# Tuning a nanobody against a bacterial WYL domain-containing protein

The target, a bacterial WYL domain-containing protein: MIVETPLKFVYKNWKNETKERTVVPIGVWHGKTEFHPEEQWFLKARDLEKGEERDFALLDIQKFVKA

The starting binder, a nanobody of 122 residues: DVQLVESGGGLVQPGGSLRLSCAASGFISGLAAMGWFRQAPGKEREFIGAIRLSDGFKFYAVSVKGRFTISRDNSKNTLYLQMNSLRPEDTAVYYCAAQRRRRRTGKPTEYWGQGTLVTVSS

Backbone model:
């Protein structure tokens, strides 16, 4: 039971730029990234536009868009 | 300033079900998300699932999707984890965790409970 429906959300990156992302969720993990030095929760997901896995800080997801 | 107390752990047979509770108290109006993690002996802590408190959106680890369900009692500040179809590999200490809304000060944004042990064995 991996992933069925793509998830859309408005995301605010570390430069305070906001953009809608369309992803296939993989999981949530706890840790740090190069761009987020404080430990927090991240959504790991495949970014369908870029075709690669990315980590999104849960606190920086502004809102979910109905798929 | 936030306390999380897990309960409901115990011994259960394979194929069984168990419901964990996490009671939150203190300055809970500042929380943005709550979730469950687990750690089996000799393994890294594993994310299980989480819920965003503002809109109720839920996330689950692939390993438990379809078997575990997160729910919340709006009136009690309590997070639940319903675990069905339990397997021996689900044996672990289960931790409740909460993430505070981000602040410009850079202060720590996470809280963890003490954990509750779930053992799945014949």
């Amino acid at each position: 039971m991996i992933v069925e429906t793509p998830l859309k959300f408005v995301y605010k990156n570390w430069k305070n730029e906001t953009k809608e992302r369309t992803v296939v969720p993989i999981g949530v993990w706890h840790g740090k990234t190069e761009f987020h030095p404080e430990e927090q929760w991240f959504l790991k997901a495949r970014d369908l536009e870029k075709g690669e896995e990315r980590d999104f800080a849960l606190l920086d997801i502004q809102k979910f868009v109905k798929a | 300033d936030v306390q999380l107390v897990e309960s409901g752990g115990g011994l259960v047979q394979p194929g069984g079900s168990l419901r964990l509770s996490c009671a939150a108290s203190g300055f809970i109006s500042g929380l943005a998300a709550m979730g469950w993690f687990r750690q089996a002996p000799g393994k890294e802590r594993e994310f299980i699932g989480a819920i965003r408190l503002s809109d109720g959106f839920k996330f689950y680890a692939v390993s438990v999707k379809g078997r575990f369900t997160i729910s919340r009692d709006n009136s009690k500040n309590t997070l639940y984890l319903q675990m069905n179809s339990l397997r021996p590999e689900d044996t672990a200490v289960y931790y409740c965790a909460a993430q505070r809304r981000r602040r410009r000060t850079g202060k720590p944004t996470e809280y963890w409970g003490q954990g509750t042990l779930v053992t799945v064995s014949s």

The site lies largely on the target's strands and a short helix. It offers the rings of His30, Trp41 and Phe64, the hydrocarbon side chains of Leu7, Val28, Leu43, Leu58 and Leu59, and a polar stretch from Glu38 to Gln40. The nanobody meets it with framework residues and its binding loops, CDR1, CDR2 and CDR3. Numbering is sequential along each chain and follows no antibody scheme.

All structures and binding outcomes here are computed, not measured. Each mutant is built from and compared with the reference, meaning the best design so far.

1. Is D55G a favourable change for binding the target? It is predicted to be neutral. Asp55, in the binder's CDR2, only grazes target Phe64, so there may be little to lose by removing its side chain. The mutant cannot be placed reliably on the target, and the starting design remains the reference.

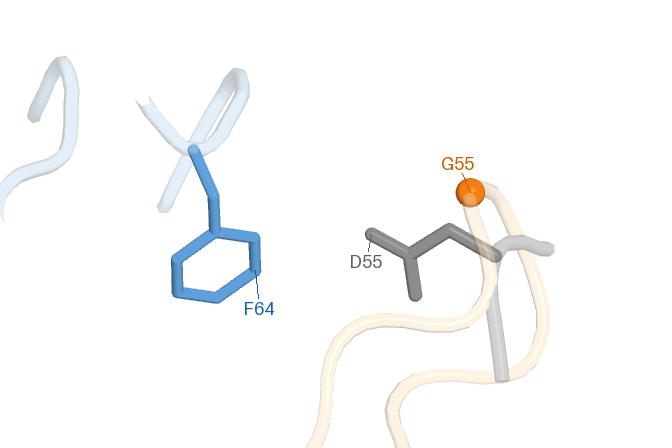
D55G beside target Phe64, with the old side chain in gray, the new residue in orange and the target in blue. Throughout, dashed lines are the polar contacts of just the one model drawn; the description keeps to bonds found in a majority of the models.

2. Is the nanobody a worse binder after F57D and G106N? Yes, it is predicted to bind worse. In the reference, Phe57 of CDR2 rests against target Leu7 and Phe64, while Gly106 of CDR3 has no consistent partner. A charged aspartate would plausibly suit that oily patch poorly, but the mutant's pose is uncertain and the two substitutions cannot be judged separately. Neither is kept.

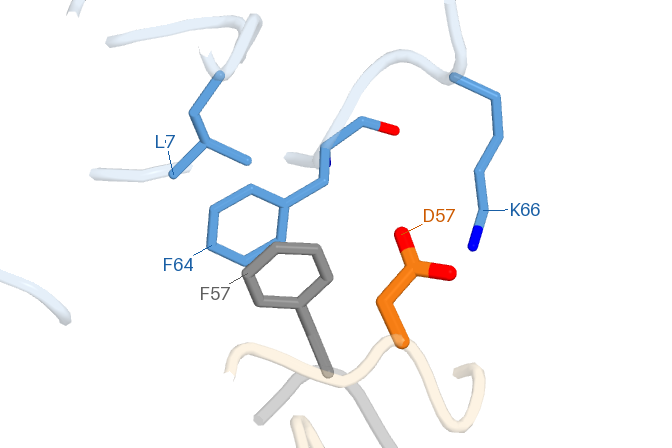
F57D with target Leu7, Phe64 and Lys66.

3. Is F59L likely to make the binder stickier? No, predicted binding is essentially unchanged. Phe59 of CDR2 lies against target Leu43, Leu58 and Phe64, whereas leucine meets Pro25, Val28 and Leu43. Binder Arg52 also gains a hydrogen bond to the backbone of target Leu58. One set of hydrophobic contacts seems to stand in for another, and the reference keeps Phe59.

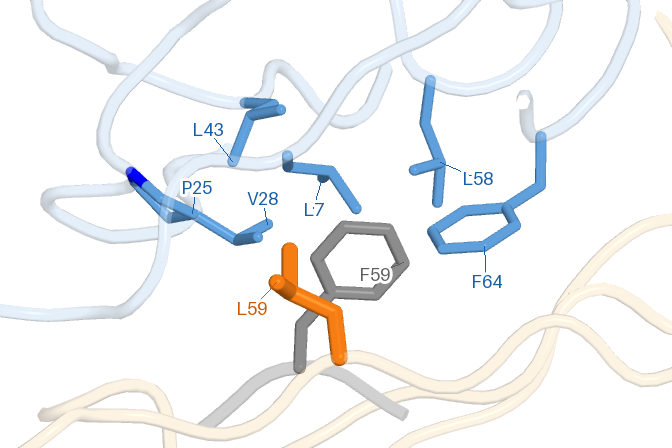
F59L among target Leu7, Pro25, Val28, Leu43, Leu58 and Phe64.

4. What is G35P expected to do to binding? Decline. Gly35, at the end of CDR1, makes only glancing contact with target Trp41, and the mutant has no dependable pose to explain the result. Proline restricts the backbone and removes its amide hydrogen, so it may disturb the nanobody's local fold. Glycine stays.

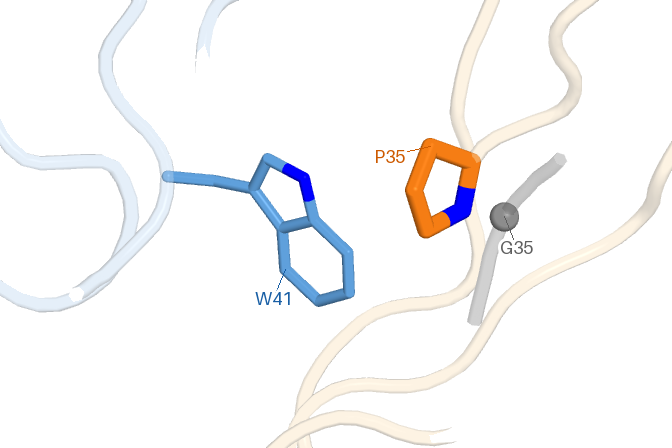
G35P near target Trp41.

5. Do A50W and F59W together favour binding? They are computed to be neither favourable nor harmful. In CDR2, Ala50 touches target Trp41, and tryptophan extends that reach to Leu58 and Phe64. Meanwhile binder position 59 gives up those same target residues, Leu58 and Phe64, for Pro25 and Val28 while keeping Leu43. The larger rings appear mostly to redistribute the packing, and the pair is not adopted.

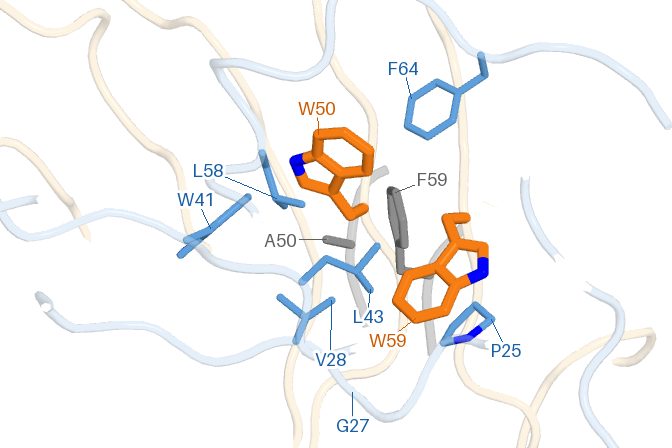
A50W and F59W with target residues including Pro25, Val28, Trp41, Leu43, Leu58 and Phe64.

6. Does P108V leave a worse binder than the reference? No, it is predicted to bind better. Pro108 of CDR3 has no lasting contact with the target, but valine makes a backbone hydrogen bond to target Glu38 and nestles against Gln40 and Leu59. Unlike proline, valine has an amide hydrogen to donate and a freer backbone, which may let the loop settle here. Binder Ala32 also gains contact with target Leu59, and binder Phe47 with target Trp29 and His30. This mutant becomes the reference.

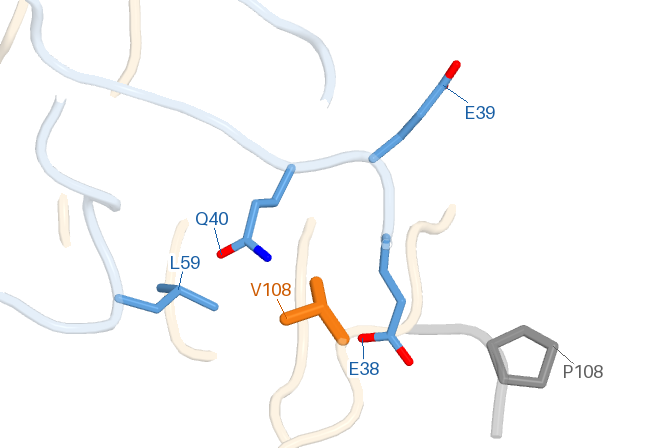
P108V with target Glu38, Glu39, Gln40 and Leu59, the old binder laid onto the new pose.

7. Are D55G and Q99L likely to make the binder stickier? No, its modelled binding stays about the same. Gly55 loses the aspartate's faint touch on target Phe64. In CDR3, Leu99 keeps the glutamine's contacts with target Trp41 and Leu59 but not Gln40. Elsewhere binder Phe59 gains target Leu7, while other contacts lapse, including the hydrogen bond from binder Arg101 to target Gln40. Gains and losses may cancel, and the reference stands.

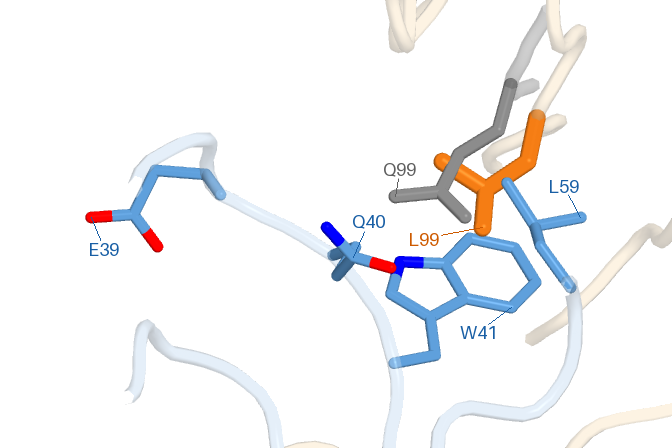
Q99L with target Glu39, Gln40, Trp41 and Leu59.

8. What verdict describes the predicted effect of R52L? None. Arg52 of CDR2 hydrogen-bonds to the backbone of target Leu58 and Ile61 and leans on Ile61 and Phe64. A leucine side chain cannot form those bonds, but it sits against target Leu58 and Phe64, which may compensate in this design. Binder Arg101 again loses its bond to target Gln40. The reference retains Arg52.

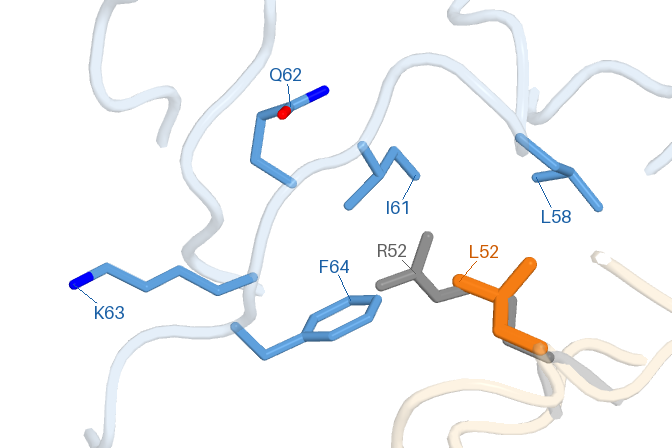
R52L with target Leu58, Ile61, Gln62, Lys63 and Phe64.

9. Is F59W on its own a favourable change? No, the prediction is unfavourable. Binder Phe59 now fits among target Val28, Leu43, Leu58 and Phe64, and no trustworthy pose emerges for the tryptophan mutant. Bulk alone is an incomplete explanation, since the same ring is tolerated alongside A50W in mutant 5. Its effect probably depends on the surrounding binder sequence. Phe59 stays.

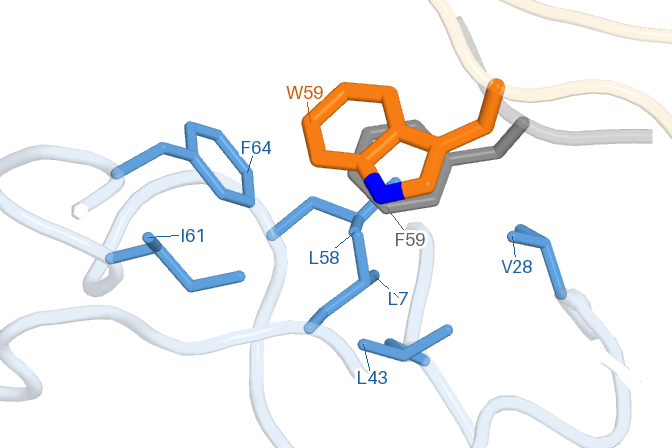
F59W among target Leu7, Val28, Leu43, Leu58, Ile61 and Phe64.

10. Is the binder worse after A32N and Q99L? No, it is computed to bind better. Asn32 of CDR1 touches target Leu59 as alanine does, and Leu99 of CDR3 keeps the glutamine's target partners, Gln40, Trp41 and Leu59. Binder Val108 takes over from Lys107 in packing against target Glu38, binder Glu110 comes to rest on target Glu39, and binder Arg101 loses its bond to target Gln40. Leucine may suit its hydrophobic neighbours, but Q99L brings no gain in mutant 7 and A32N is not tested alone, so the credit belongs to the pair. Both enter the reference.

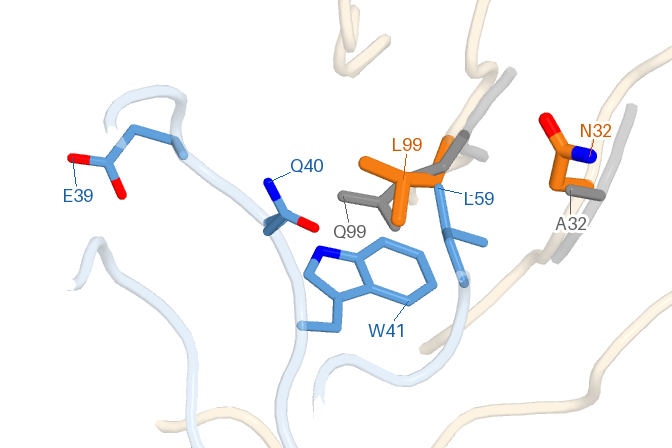
A32N and Q99L with target Glu39, Gln40, Trp41 and Leu59.

11. Should F57I make the binder stickier? No, it is expected to be less sticky. Binder Phe57 spans target Leu7 and Phe64, whereas isoleucine reaches only Phe64. Both side chains are hydrophobic, which suggests that the length or flat shape of the ring matters as well. The substitution is dropped.

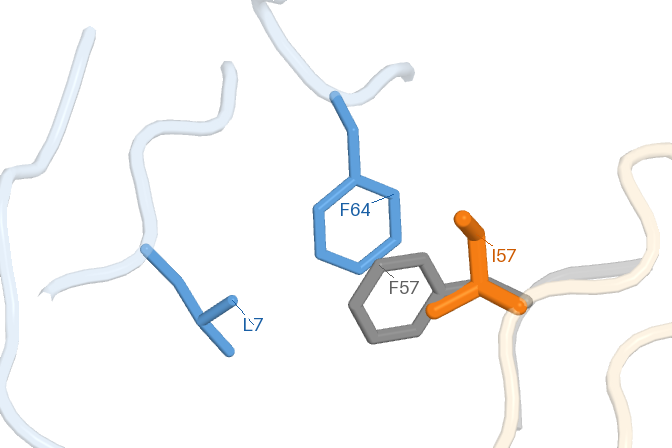
F57I with target Leu7 and Phe64.

12. What is the computed consequence of K107R? None. Lys107 of CDR3 forms a salt bridge with target Glu38, while arginine keeps the positive charge but only brushes that residue. The bridge seems to contribute little, as is common for charge pairs that compete with water. Lysine remains.

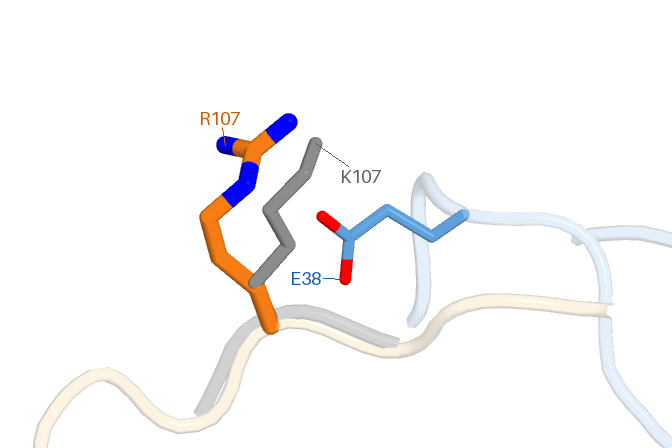
K107R near target Glu38.

13. Is E110F favourable for binding? No, it is predicted to be strongly unfavourable. Glu110 of CDR3 hydrogen-bonds to target His30 and Trp41, despite lying near the like charge of Glu39. Phenylalanine removes that repulsion and touches target His30, Glu39, Gln40 and Trp41, but it forfeits the hydrogen bonds, and binder Leu99 loses contact with target Gln40. The polar bonds appear to be worth much more than the added packing, and Glu110 stays.

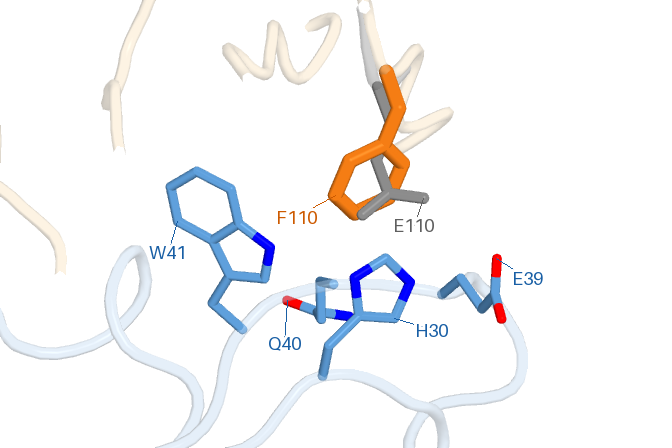
E110F with target His30, Glu39, Gln40 and Trp41.

14. Does S54I make a worse binder than the reference? No, it is modelled as binding better. Neither serine nor isoleucine at this CDR2 position keeps any regular contact with the target, so the contacts do not explain the gain. An effect of the branched side chain on loop shape is possible, but only a guess. S54I is carried forward.

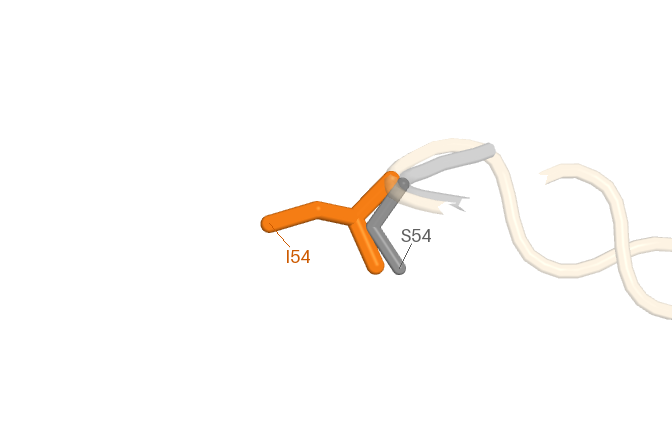
S54I, with no target residue close enough to be drawn.

15. Is E110Y likely to make the binder stickier? No, it is predicted to be far less sticky. Tyrosine lies against target Glu39, Gln40 and Trp41 and even preserves a hydrogen bond to Trp41, but it loses the glutamate's bond and packing with target His30. Together with E110F, this suggests that the bond to His30, or a compact acidic group here, is hard to replace. The reference keeps Glu110.

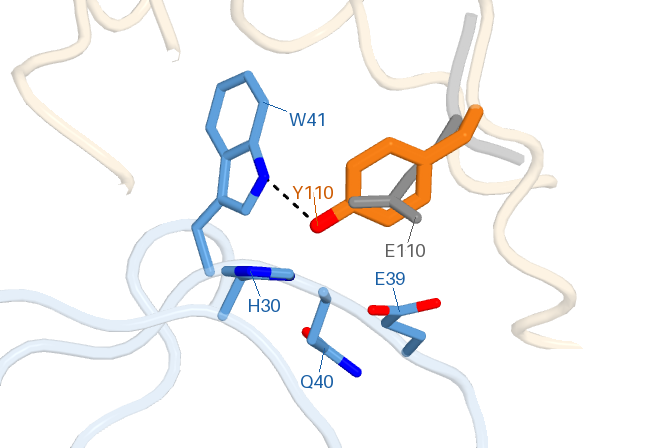
E110Y with target His30, Glu39, Gln40 and Trp41.

16. Which verdict describes the predicted effect of R52L on the present reference? Decline, and a steep one. As in mutant 8, leucine trades the hydrogen bonds to the backbone of target Leu58 and Ile61 for packing against Leu58 and Phe64. This time binder Phe47 also loses target Trp29, His30 and Trp41, although binder Val108 and Trp112 pick up target Leu59 and His30, respectively. The reference has since acquired A32N, Q99L and S54I, and with them its fit may depend more on Arg52, which is retained.

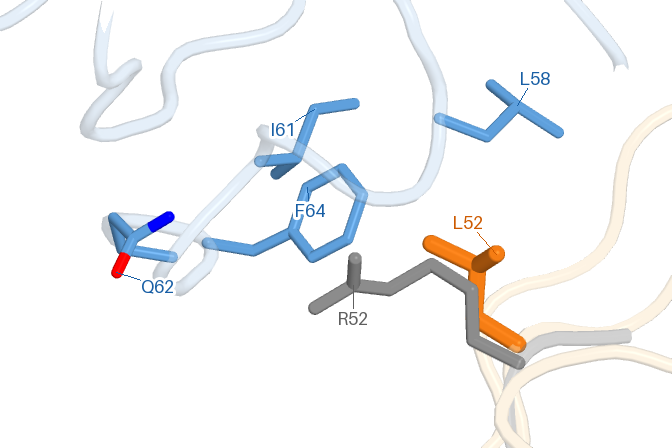
R52L with target Leu58, Ile61, Gln62 and Phe64.

17. Is R52L favourable when joined by F57K? No, the pair is computed to be strongly unfavourable. Binder Leu52 again lacks the arginine's bonds to the target backbone. Binder Lys57 still reaches target Leu7 and Phe64, though it brings a charge to a hydrophobic patch. Because R52L alone produces a large decline on this reference, the lysine's share is unclear. Neither is kept.

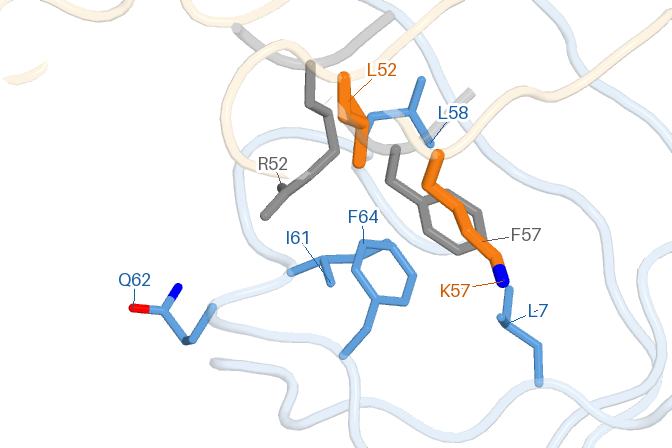
R52L and F57K with target Leu7, Leu58, Ile61, Gln62 and Phe64.

18. Is the binder worse after N32D and F57Y? No, it is expected to bind about the same. Binder Asp32 still touches target Leu59, and binder Tyr57 still spans target Leu7 and Phe64, although binder Val108 no longer packs against target Glu38. Each substitution roughly preserves side-chain shape, which may be why the pair is tolerated. The reference is unchanged.

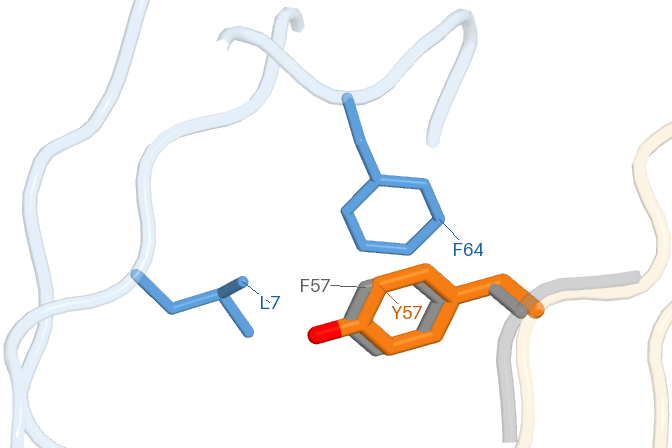
F57Y with target Leu7 and Phe64.

The best design overall carries A32N, S54I, Q99L and P108V. It is predicted to bind far better than the starting nanobody, with moderate confidence in the modelled interface.

Its sequence: DVQLVESGGGLVQPGGSLRLSCAASGFISGLNAMGWFRQAPGKEREFIGAIRLIDGFKFYAVSVKGRFTISRDNSKNTLYLQMNSLRPEDTAVYYCAALRRRRRTGKVTEYWGQGTLVTVSS

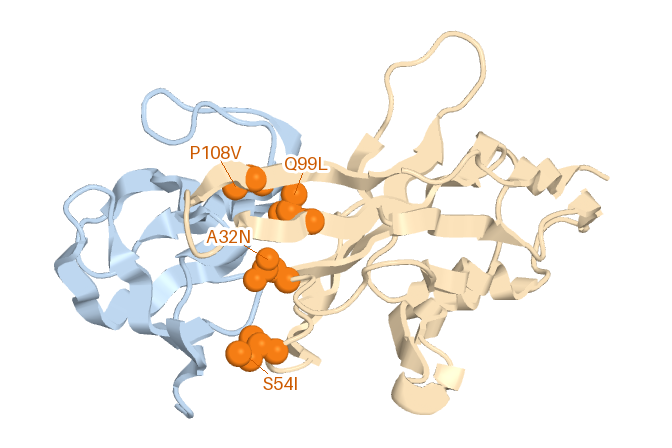
The final complex, with the target in pale blue, the binder in pale orange and the side chains from A32N, S54I, Q99L and P108V as orange spheres.

What does this target want from a binder? The predictions favour broad hydrophobic cover combined with well-placed hydrogen bonds. Framework Phe37 and Phe47 lie over target His30 and Trp41, and binder Ala33, Ala50 and Ala97 gather around that same tryptophan. Binder position 57 suits an aromatic ring that spans target Leu7 and Phe64. Position 59 suits phenylalanine against target Val28, Leu43, Leu58 and Phe64, with leucine tolerated in the starting design. For polar anchors, the predictions favour binder Glu110, bonded to target His30 and Trp41, and binder Arg52, bonded to the backbone of target Leu58 and Ile61.

The predicted gains come from binder Val108 beside target Glu38 and Gln40, from binder Asn32 and Leu99 together near target Leu59, and from binder Ile54, for reasons the contacts do not reveal. The predictions argue against phenylalanine or tyrosine at binder position 110, proline at 35, isoleucine at 57 and possibly aspartate there too. Tryptophan at 59 and leucine at 52 are also risky: each is tolerated in one setting and costly in another, so a neutral result is worth checking again once the rest of the binder has changed.